A lysine near the end of a helix stands out at this site, with several binder side chains gathered around it. It belongs to the target, a CopG family ribbon-helix-helix protein from Streptomycetaceae, which also offers an exposed strand edge and a partly hydrophobic helix face. All structures and outcomes here are computed predictions, and none comes from an assay.

Target sequence: MTQHAEPTGAQGETGVKDFTRLSVNINDDTAEALKRLKSAKGISITEAVRRAVALYDLVDRETGDTGKLQIVDDGNVREILLLG

Starting minibinder, 93 residues: SRTLTITLKGKSKSVDSNGRVTLTRTADVRVVDKNGNVKDYEASGTLTYDDDGDDGDEVEFTFSYEPLNEESEDDKWIIQLIEQLMFVLLLLQ

Predicted structure:
């Protein structure tokens, strides 16, 4: 594996970071979405997955059962629901 | 449980002579917690990528925010959430 995740310039020279490898099967719709993000804007599959999971987790934790996420654009309000 | 309201403001797109695209988005963010406490932020994000779509081109994302209220340590999760939202909003632009 030639991935170079440079240590963050750490004083800890033992600071080789271990990453958790993820291997999952994904459906065709998900594969196409990742392919579009890569070809359109150059987002790596790793970055896209990391961002999507982080967003889902944070929204799920913070809005819970009764909270909500709203996007207001030009006076139009849309409610975004990730779990309901 | 909390209510987050993101009010989208300015957006821009520019392309340089090499085909690098820069997208910028600003937003006002209001968070209301279960007790009715309100925290407001101004947020800005910039996404830069190569319109050519070649493999190996790097995507850059920059995020900044300004709290309009006094910050506390409990606000770190809010900032992380706002950052991720700005990134996704730029991808959808």
């Amino acid at each position: 594996m030639t991935q170079h995740a440079e240590p963050t310039g750490a004083q800890g020279e033992t600071g080789v970071k271990d990453f958790t490898r993820l291997s999952v099967n994904i459906n065709d719709d998900t594969a196409e979405a990742l392919k579009r993000l890569k070809s359109a804007k150059g987002i790596s599959i790793t970055e896209a997955v990391r961002r999507a999971v982080a967003l889902y987790d944070l929204v799920d934790r913070e809005t819970g059962d009764t909270g909500k996420l709203q996007i207001v654009d030009d006076g139009n309000v849309r409610e975004i629901l990730l779990l309901g | 449980s909390r209510t987050l309201t993101i009010t989208l403001k300015g957006k821009s797109k520019s392309v340089d002579s090499n085909g690098r695209v820069t997208l910028t988005r600003t937003a006002d963010v209001r968070v209301v917690d279960k007790n009715g406490n309100v925290k407001d932020y101004e947020a800005s994000g910039t996404l830069t990528y190569d319109d050519d779509g070649d493999d190996g081109d790097e995507v850059e994302f920059t995020f900044s925010y300004e709290p309009l209220n006094e910050e506390s340590e409990d606000d770190k999760w809010i900032i992380q959430l706002i950052e991720q939202l700005m990134f996704v909003l730029l991808l959808l632009q």

The binder's first strand pairs with the target strand from Lys68 to Val72. Its helix lies against target Arg51, Leu55, Leu58 and Glu62, while binder Leu47, Tyr49 and Leu91 surround the lysine, Lys41. Each round modifies the working design, the best one so far.

## Round 1: S1N/Y49W

Binder Ser1 hydrogen-bonds to target Thr66, and Tyr49, in the third strand, rests against target Lys41. Predicted affinity is essentially unchanged, so neither substitution is kept. The variant cannot be placed reliably on the target, leaving it uncertain whether tryptophan takes over the tyrosine's role.

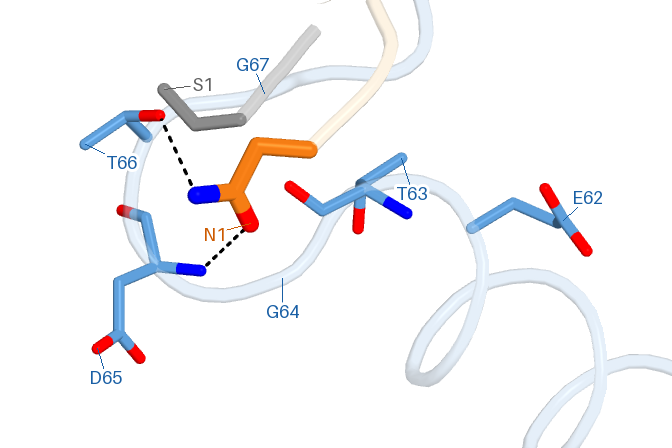
S1N beside target Glu62 through Gly67, with the old side chain gray, the new one orange and target residues blue. The close-ups each come from a single predicted structure, whose polar contacts are dashed; the text counts only contacts that most of the models share.

## Round 2: Y49R/D57T

Arginine replaces the binder tyrosine next to target Lys41, and threonine replaces Asp57, a loop residue without a lasting target contact. The variant is a poorer predicted binder. Its pose is uncertain, though repulsion between the arginine and the lysine is one possible cause.

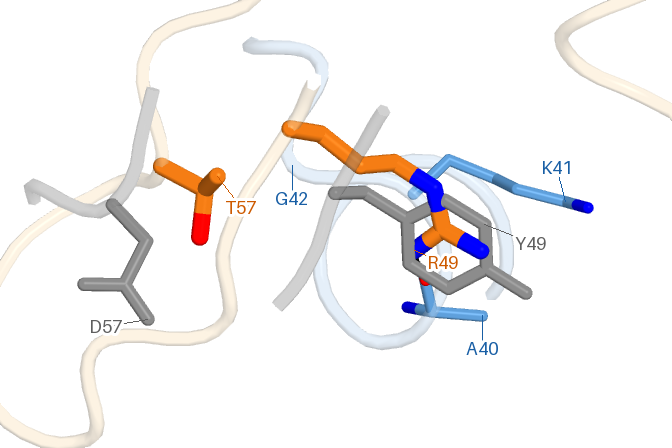
Y49R and D57T with target Ala40, Lys41 and Gly42.

## Round 3: W77N

Trp77, in the binder helix, lies against target Glu62. With asparagine here, predicted affinity is higher, and W77N enters the working design. Asn77 contacts target Leu58 and Glu62 and hydrogen-bonds to the latter. A small amide probably suits this charged neighbour better than a bulky indole does.

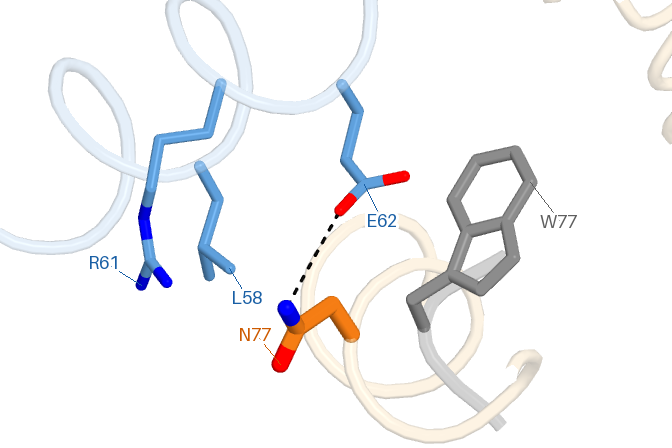
W77N with target Leu58, Arg61 and Glu62.

## Round 4: R2Y/V59F

Binder Arg2 begins the first strand, making backbone hydrogen bonds with target Glu62 and Lys68 and a salt bridge to Glu62. Binder Val59, in a loop, touches target Gly42 and Ile43. Predicted affinity is far lower, and no dependable pose emerges. Tyrosine cannot supply the salt bridge, and phenylalanine may crowd the target loop, so either could be responsible.

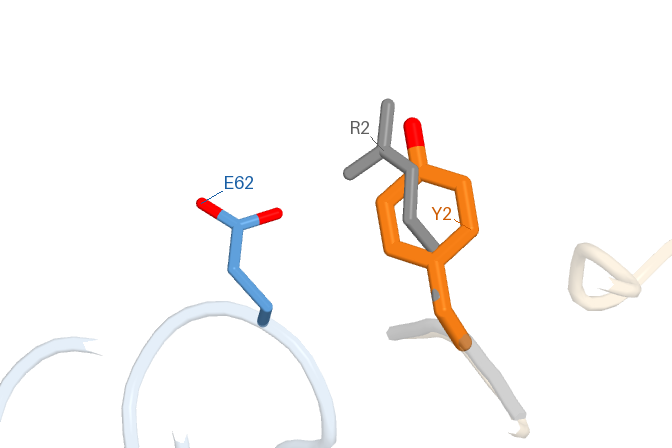
R2Y with target Glu62.

## Round 5: L47F/E71A

Leu47, in the binder's third strand, leans on target Lys41, while binder loop residue Glu71 only grazes target Gln3. The result is a comparable predicted binder, and the working design stands. Phe47 reaches target Ile43 as well as Lys41, Ala71 has no steady partner, and binder Asn77 stops packing against target Glu62. The gains and losses may cancel.

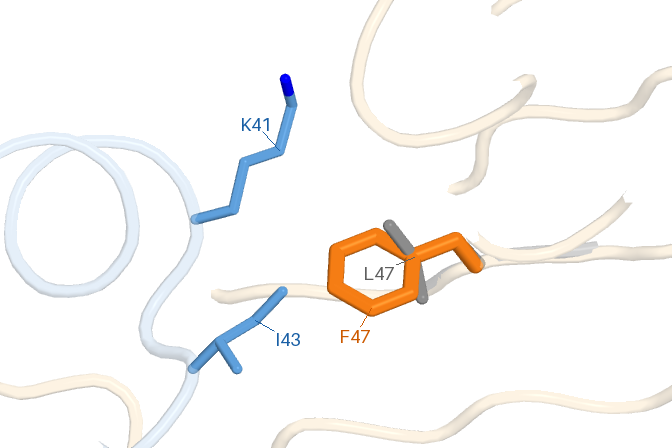
L47F with target Lys41 and Ile43.

## Round 6: S64H

Ser64, in the binder's fourth strand, touches His4 near the target's N-terminus. Predicted affinity stays about level, and serine is retained. The new histidine makes no persistent contact, suggesting that this peripheral interaction contributes little.

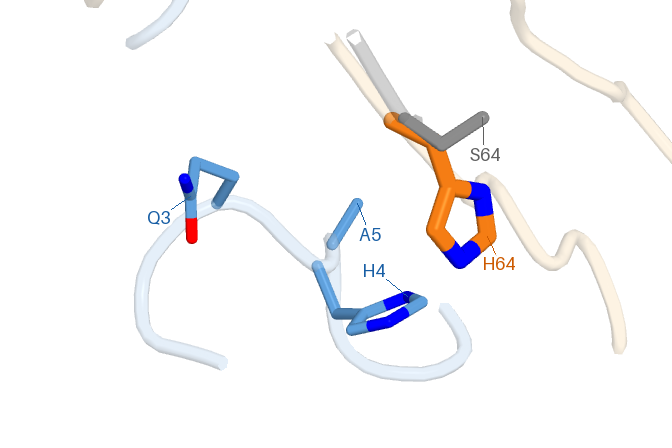
S64H with target Gln3, His4 and Ala5.

## Round 7: R2K/I6L

Both substitutions fall in the binder's first strand, where Arg2 forms the salt bridge to target Glu62 and Ile6 sits against target Ile71. This pair gives a better predicted binder and is carried forward. Lys2 keeps the salt bridge, Leu6 keeps the hydrophobic contact, and both preserve their backbone hydrogen bonds. The unchanged contacts do not explain the gain, and neither substitution can be credited alone.

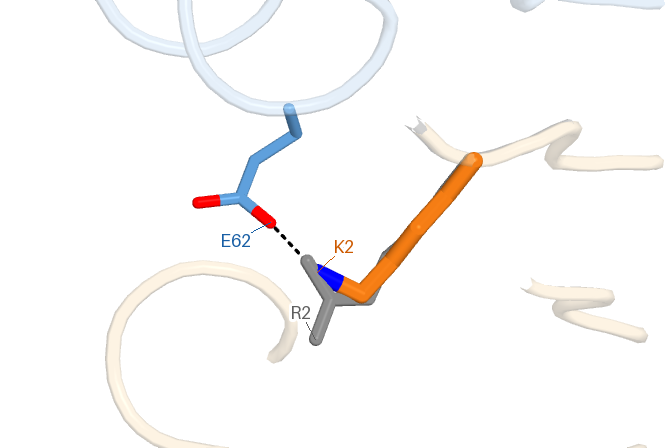
R2K with target Glu62.

## Round 8: F63L/E83L

Phe63, in the binder's fourth strand, contacts target Ala5, and Glu83, in the binder helix, brushes target Ala5, Pro7 and Arg51. A much poorer predicted binder results, with no trustworthy pose. Losing the aromatic ring may disturb the binder's own packing, and losing the acid removes a potential partner for target Arg51.

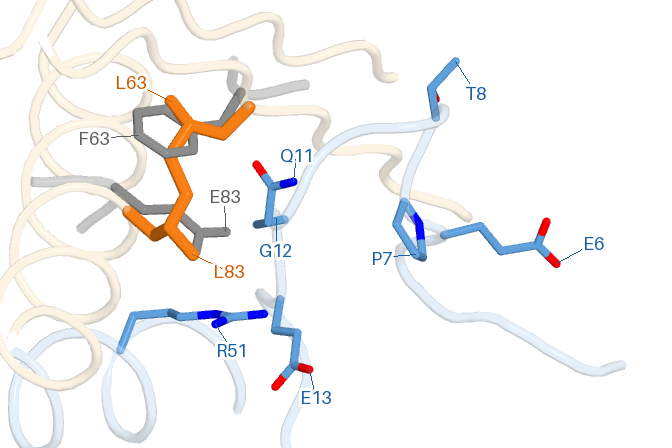
E83L and F63L with target residues including Glu6, Pro7, Thr8 and Arg51.

## Round 9: E83L/L91V

E83L now accompanies a substitution at binder Leu91, which nestles among target Leu37, Lys41 and Ile43 from the end of the helix. Predicted affinity is lower. Val91 retains the backbone hydrogen bond to Lys41 and the contact with Ile43, but no longer packs against Leu37 or Lys41, while Leu83 stays marginal. Valine seems too short for this patch, although E83L may share the blame.

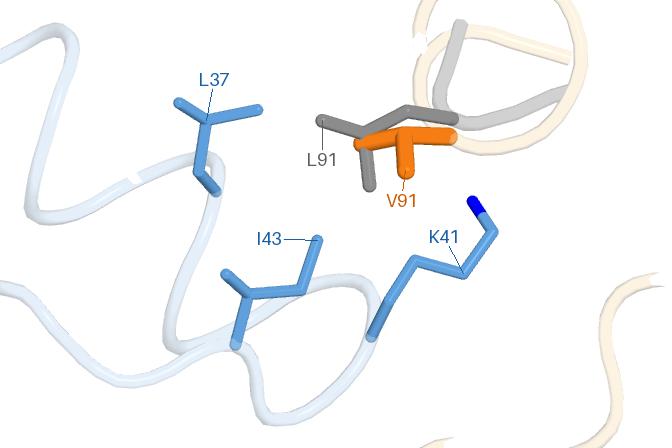
L91V with target Leu37, Lys41 and Ile43.

## Round 10: T3Y

Binder Thr3 lies against target Lys68 within the paired strands. Tyrosine here makes predicted affinity far lower, and the complex can no longer be modelled with confidence. A compact, β-branched threonine suits a strand, and the large ring plausibly obstructs the pairing.

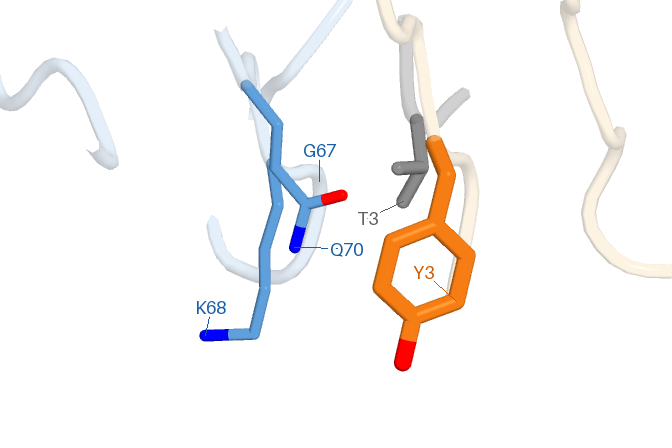
T3Y with target Gly67, Lys68 and Gln70.

## Round 11: L85E/F87Y

In the binder helix, Leu85 meets target Leu55 and Leu69, and Phe87 meets target Ile43 and Arg51. The variant is a far poorer predicted binder whose placement is unresolved. Burying a carboxylate between leucines is the likeliest cost, but the effect of the added tyrosine hydroxyl cannot be separated from it.

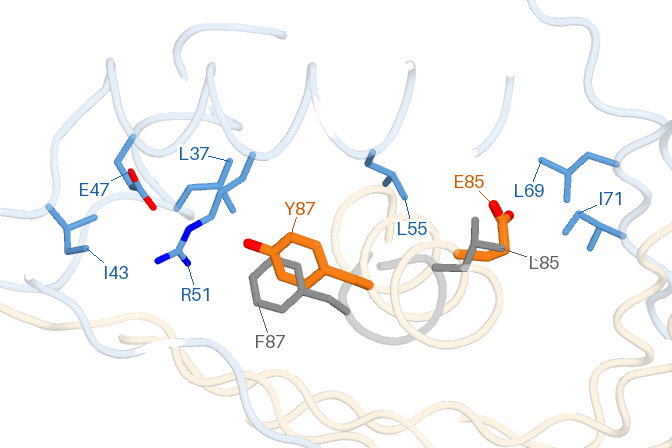
L85E and F87Y with target residues including Ile43, Arg51, Leu55 and Leu69.

## Round 12: L8F/D57E

Leu8, in the binder's first strand, touches target Ile71 and Asp73 and pairs with the backbone of Val72. Binder Asp57 has no regular target partner. Predicted affinity comes out lower, although Phe8 keeps the leucine's contacts and Glu57 remains unengaged.

Elsewhere, binder Leu4 and Leu85 gain contacts with target Leu69 and Ile71, respectively, and binder Arg25 forms a salt bridge to target Asp73. Binder Leu6, Val59 and Asn77 lose their respective contacts with target Ile71, Gly42 and Leu58. The larger ring may shift the interface into a less favourable fit.

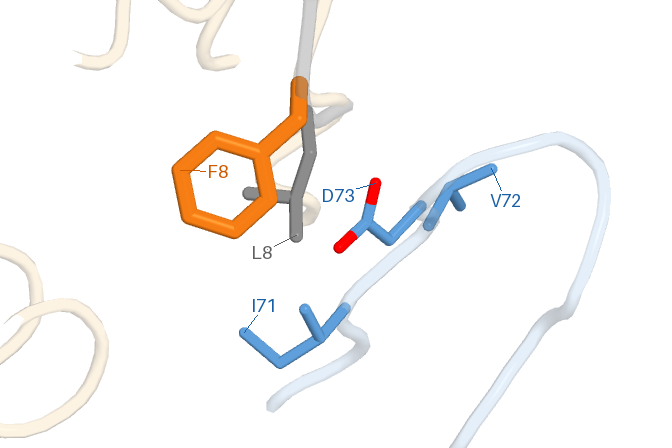
L8F with target Ile71, Val72 and Asp73.

## Round 13: L23I/E66D

Leu23, in the binder's second strand, just reaches target Lys41. Glu66, in the fourth, touches target Met1 and hydrogen-bonds to its backbone. Together the substitutions yield a poorer predicted binder. Ile23 has no stable target contact, and Asp66 touches target Thr2 instead, without the hydrogen bond. Reduced reach at either position could account for the decline.

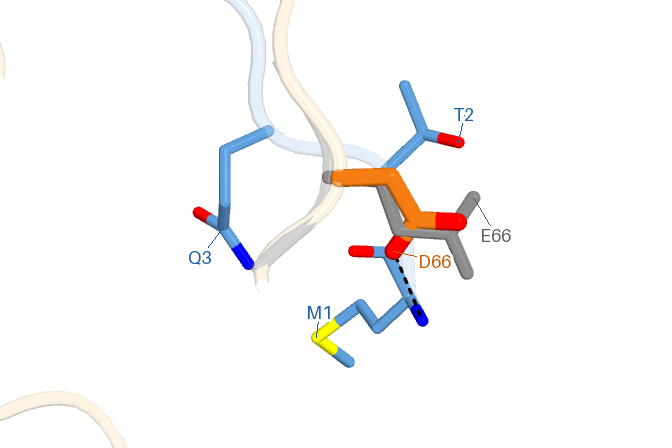
E66D with target Met1, Thr2 and Gln3.

## Round 14: Y49G

Glycine replaces binder Tyr49, which flanks target Lys41. Predicted affinity is lower. That contact disappears, and binder Leu47, Val59 and Gln84 also stop packing against target Lys41, Ile43 and Leu55, respectively. Since the tryptophan variant holds level and the arginine variant does not, an aromatic ring along the lysine's hydrocarbon stem appears useful.

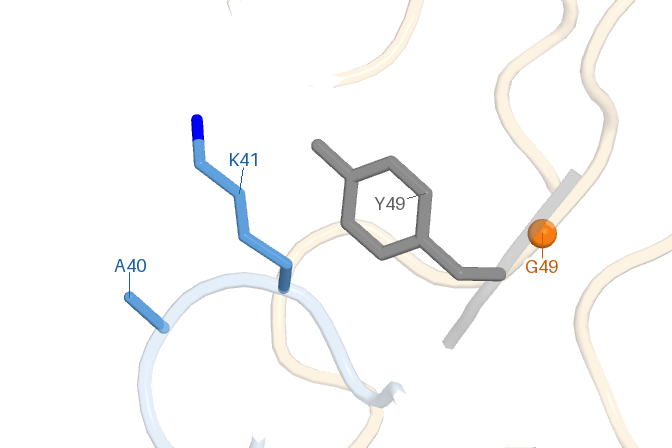
Y49G with target Ala40 and Lys41.

## Round 15: L90S

Leu90, late in the binder helix, makes only glancing contact with target Lys41. The serine variant is a poorer predicted binder. Ser90 has no steady hold on the target, binder Leu47 loses target Lys41, and binder Leu91 loses target Leu37. Leu90 may therefore act indirectly, bracing the residues that do make contact.

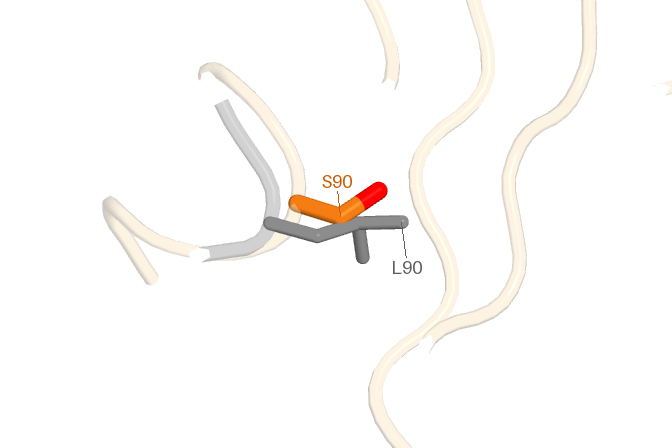
L90S, with no target residue near enough to be drawn.

## Round 16: L4I/V59S

Binder Leu4 pairs through its backbone with target Lys68 and Gln70, and binder Val59 rests on target Gly42 and Ile43. Predicted affinity is higher, and both substitutions join the working design. Ile4 keeps the pairing and adds packing against target Leu69. Ser59 gives up Ile43 but hydrogen-bonds to the Gly42 backbone through both its own backbone and its side chain.

Binder Asn77 and Gln80 stop packing against target Glu62 and Leu58, respectively. A strand-favouring isoleucine, a better anchored loop or both may outweigh those losses.

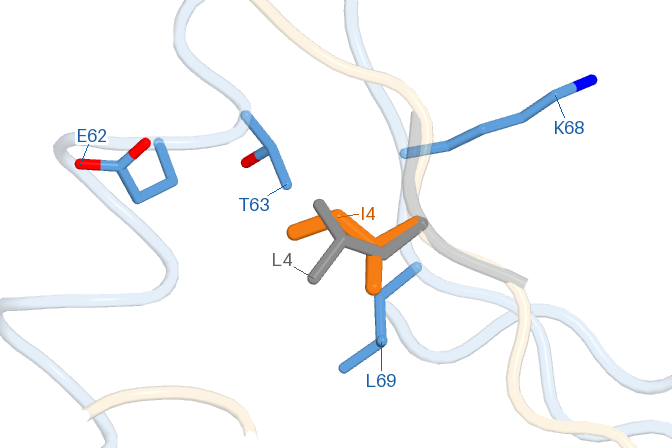
L4I with target Glu62, Thr63, Lys68 and Leu69.

## The resulting design

The best design overall carries R2K/L4I/I6L/V59S/W77N. It is a far better predicted binder than the start, and its interface is modelled with confidence.

Final sequence: SKTITLTLKGKSKSVDSNGRVTLTRTADVRVVDKNGNVKDYEASGTLTYDDDGDDGDESEFTFSYEPLNEESEDDKNIIQLIEQLMFVLLLLQ

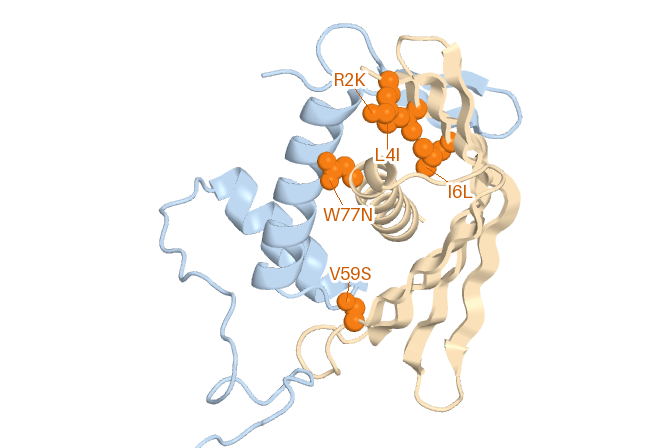
The final complex, with the target pale blue, the binder pale orange and side chains that differ from the start shown as orange spheres.

## What the target wants

The predictions favour a binder strand, positions 2 to 8, paired along the target's strand edge. It does best with lysine at 2 facing target Glu62, compact threonine at 3, and aliphatic residues at 4, 6 and 8 against target Leu69 and Ile71.

On the binder helix, the favoured design keeps Leu81, Leu85, Phe87 and Leu91 for hydrophobic packing, with Glu83 and Gln84 as polar partners for target Arg51. Asparagine is preferred to tryptophan at 77, although its hydrogen bond to target Glu62 is absent from the final model. Around target Lys41, the predictions favour binder Leu47, an aromatic residue at 49 and a supporting leucine at 90, with a small hydrogen-bonding residue at 59 beside target Gly42.

The clearest things to avoid in the binder are a bulky ring at 3 and loss of the large side chain at 49 or 90. Paired substitutions also argue, less conclusively, against aromatic residues at 2, 8 or 59, a charge at 85 and a shorter side chain at 91.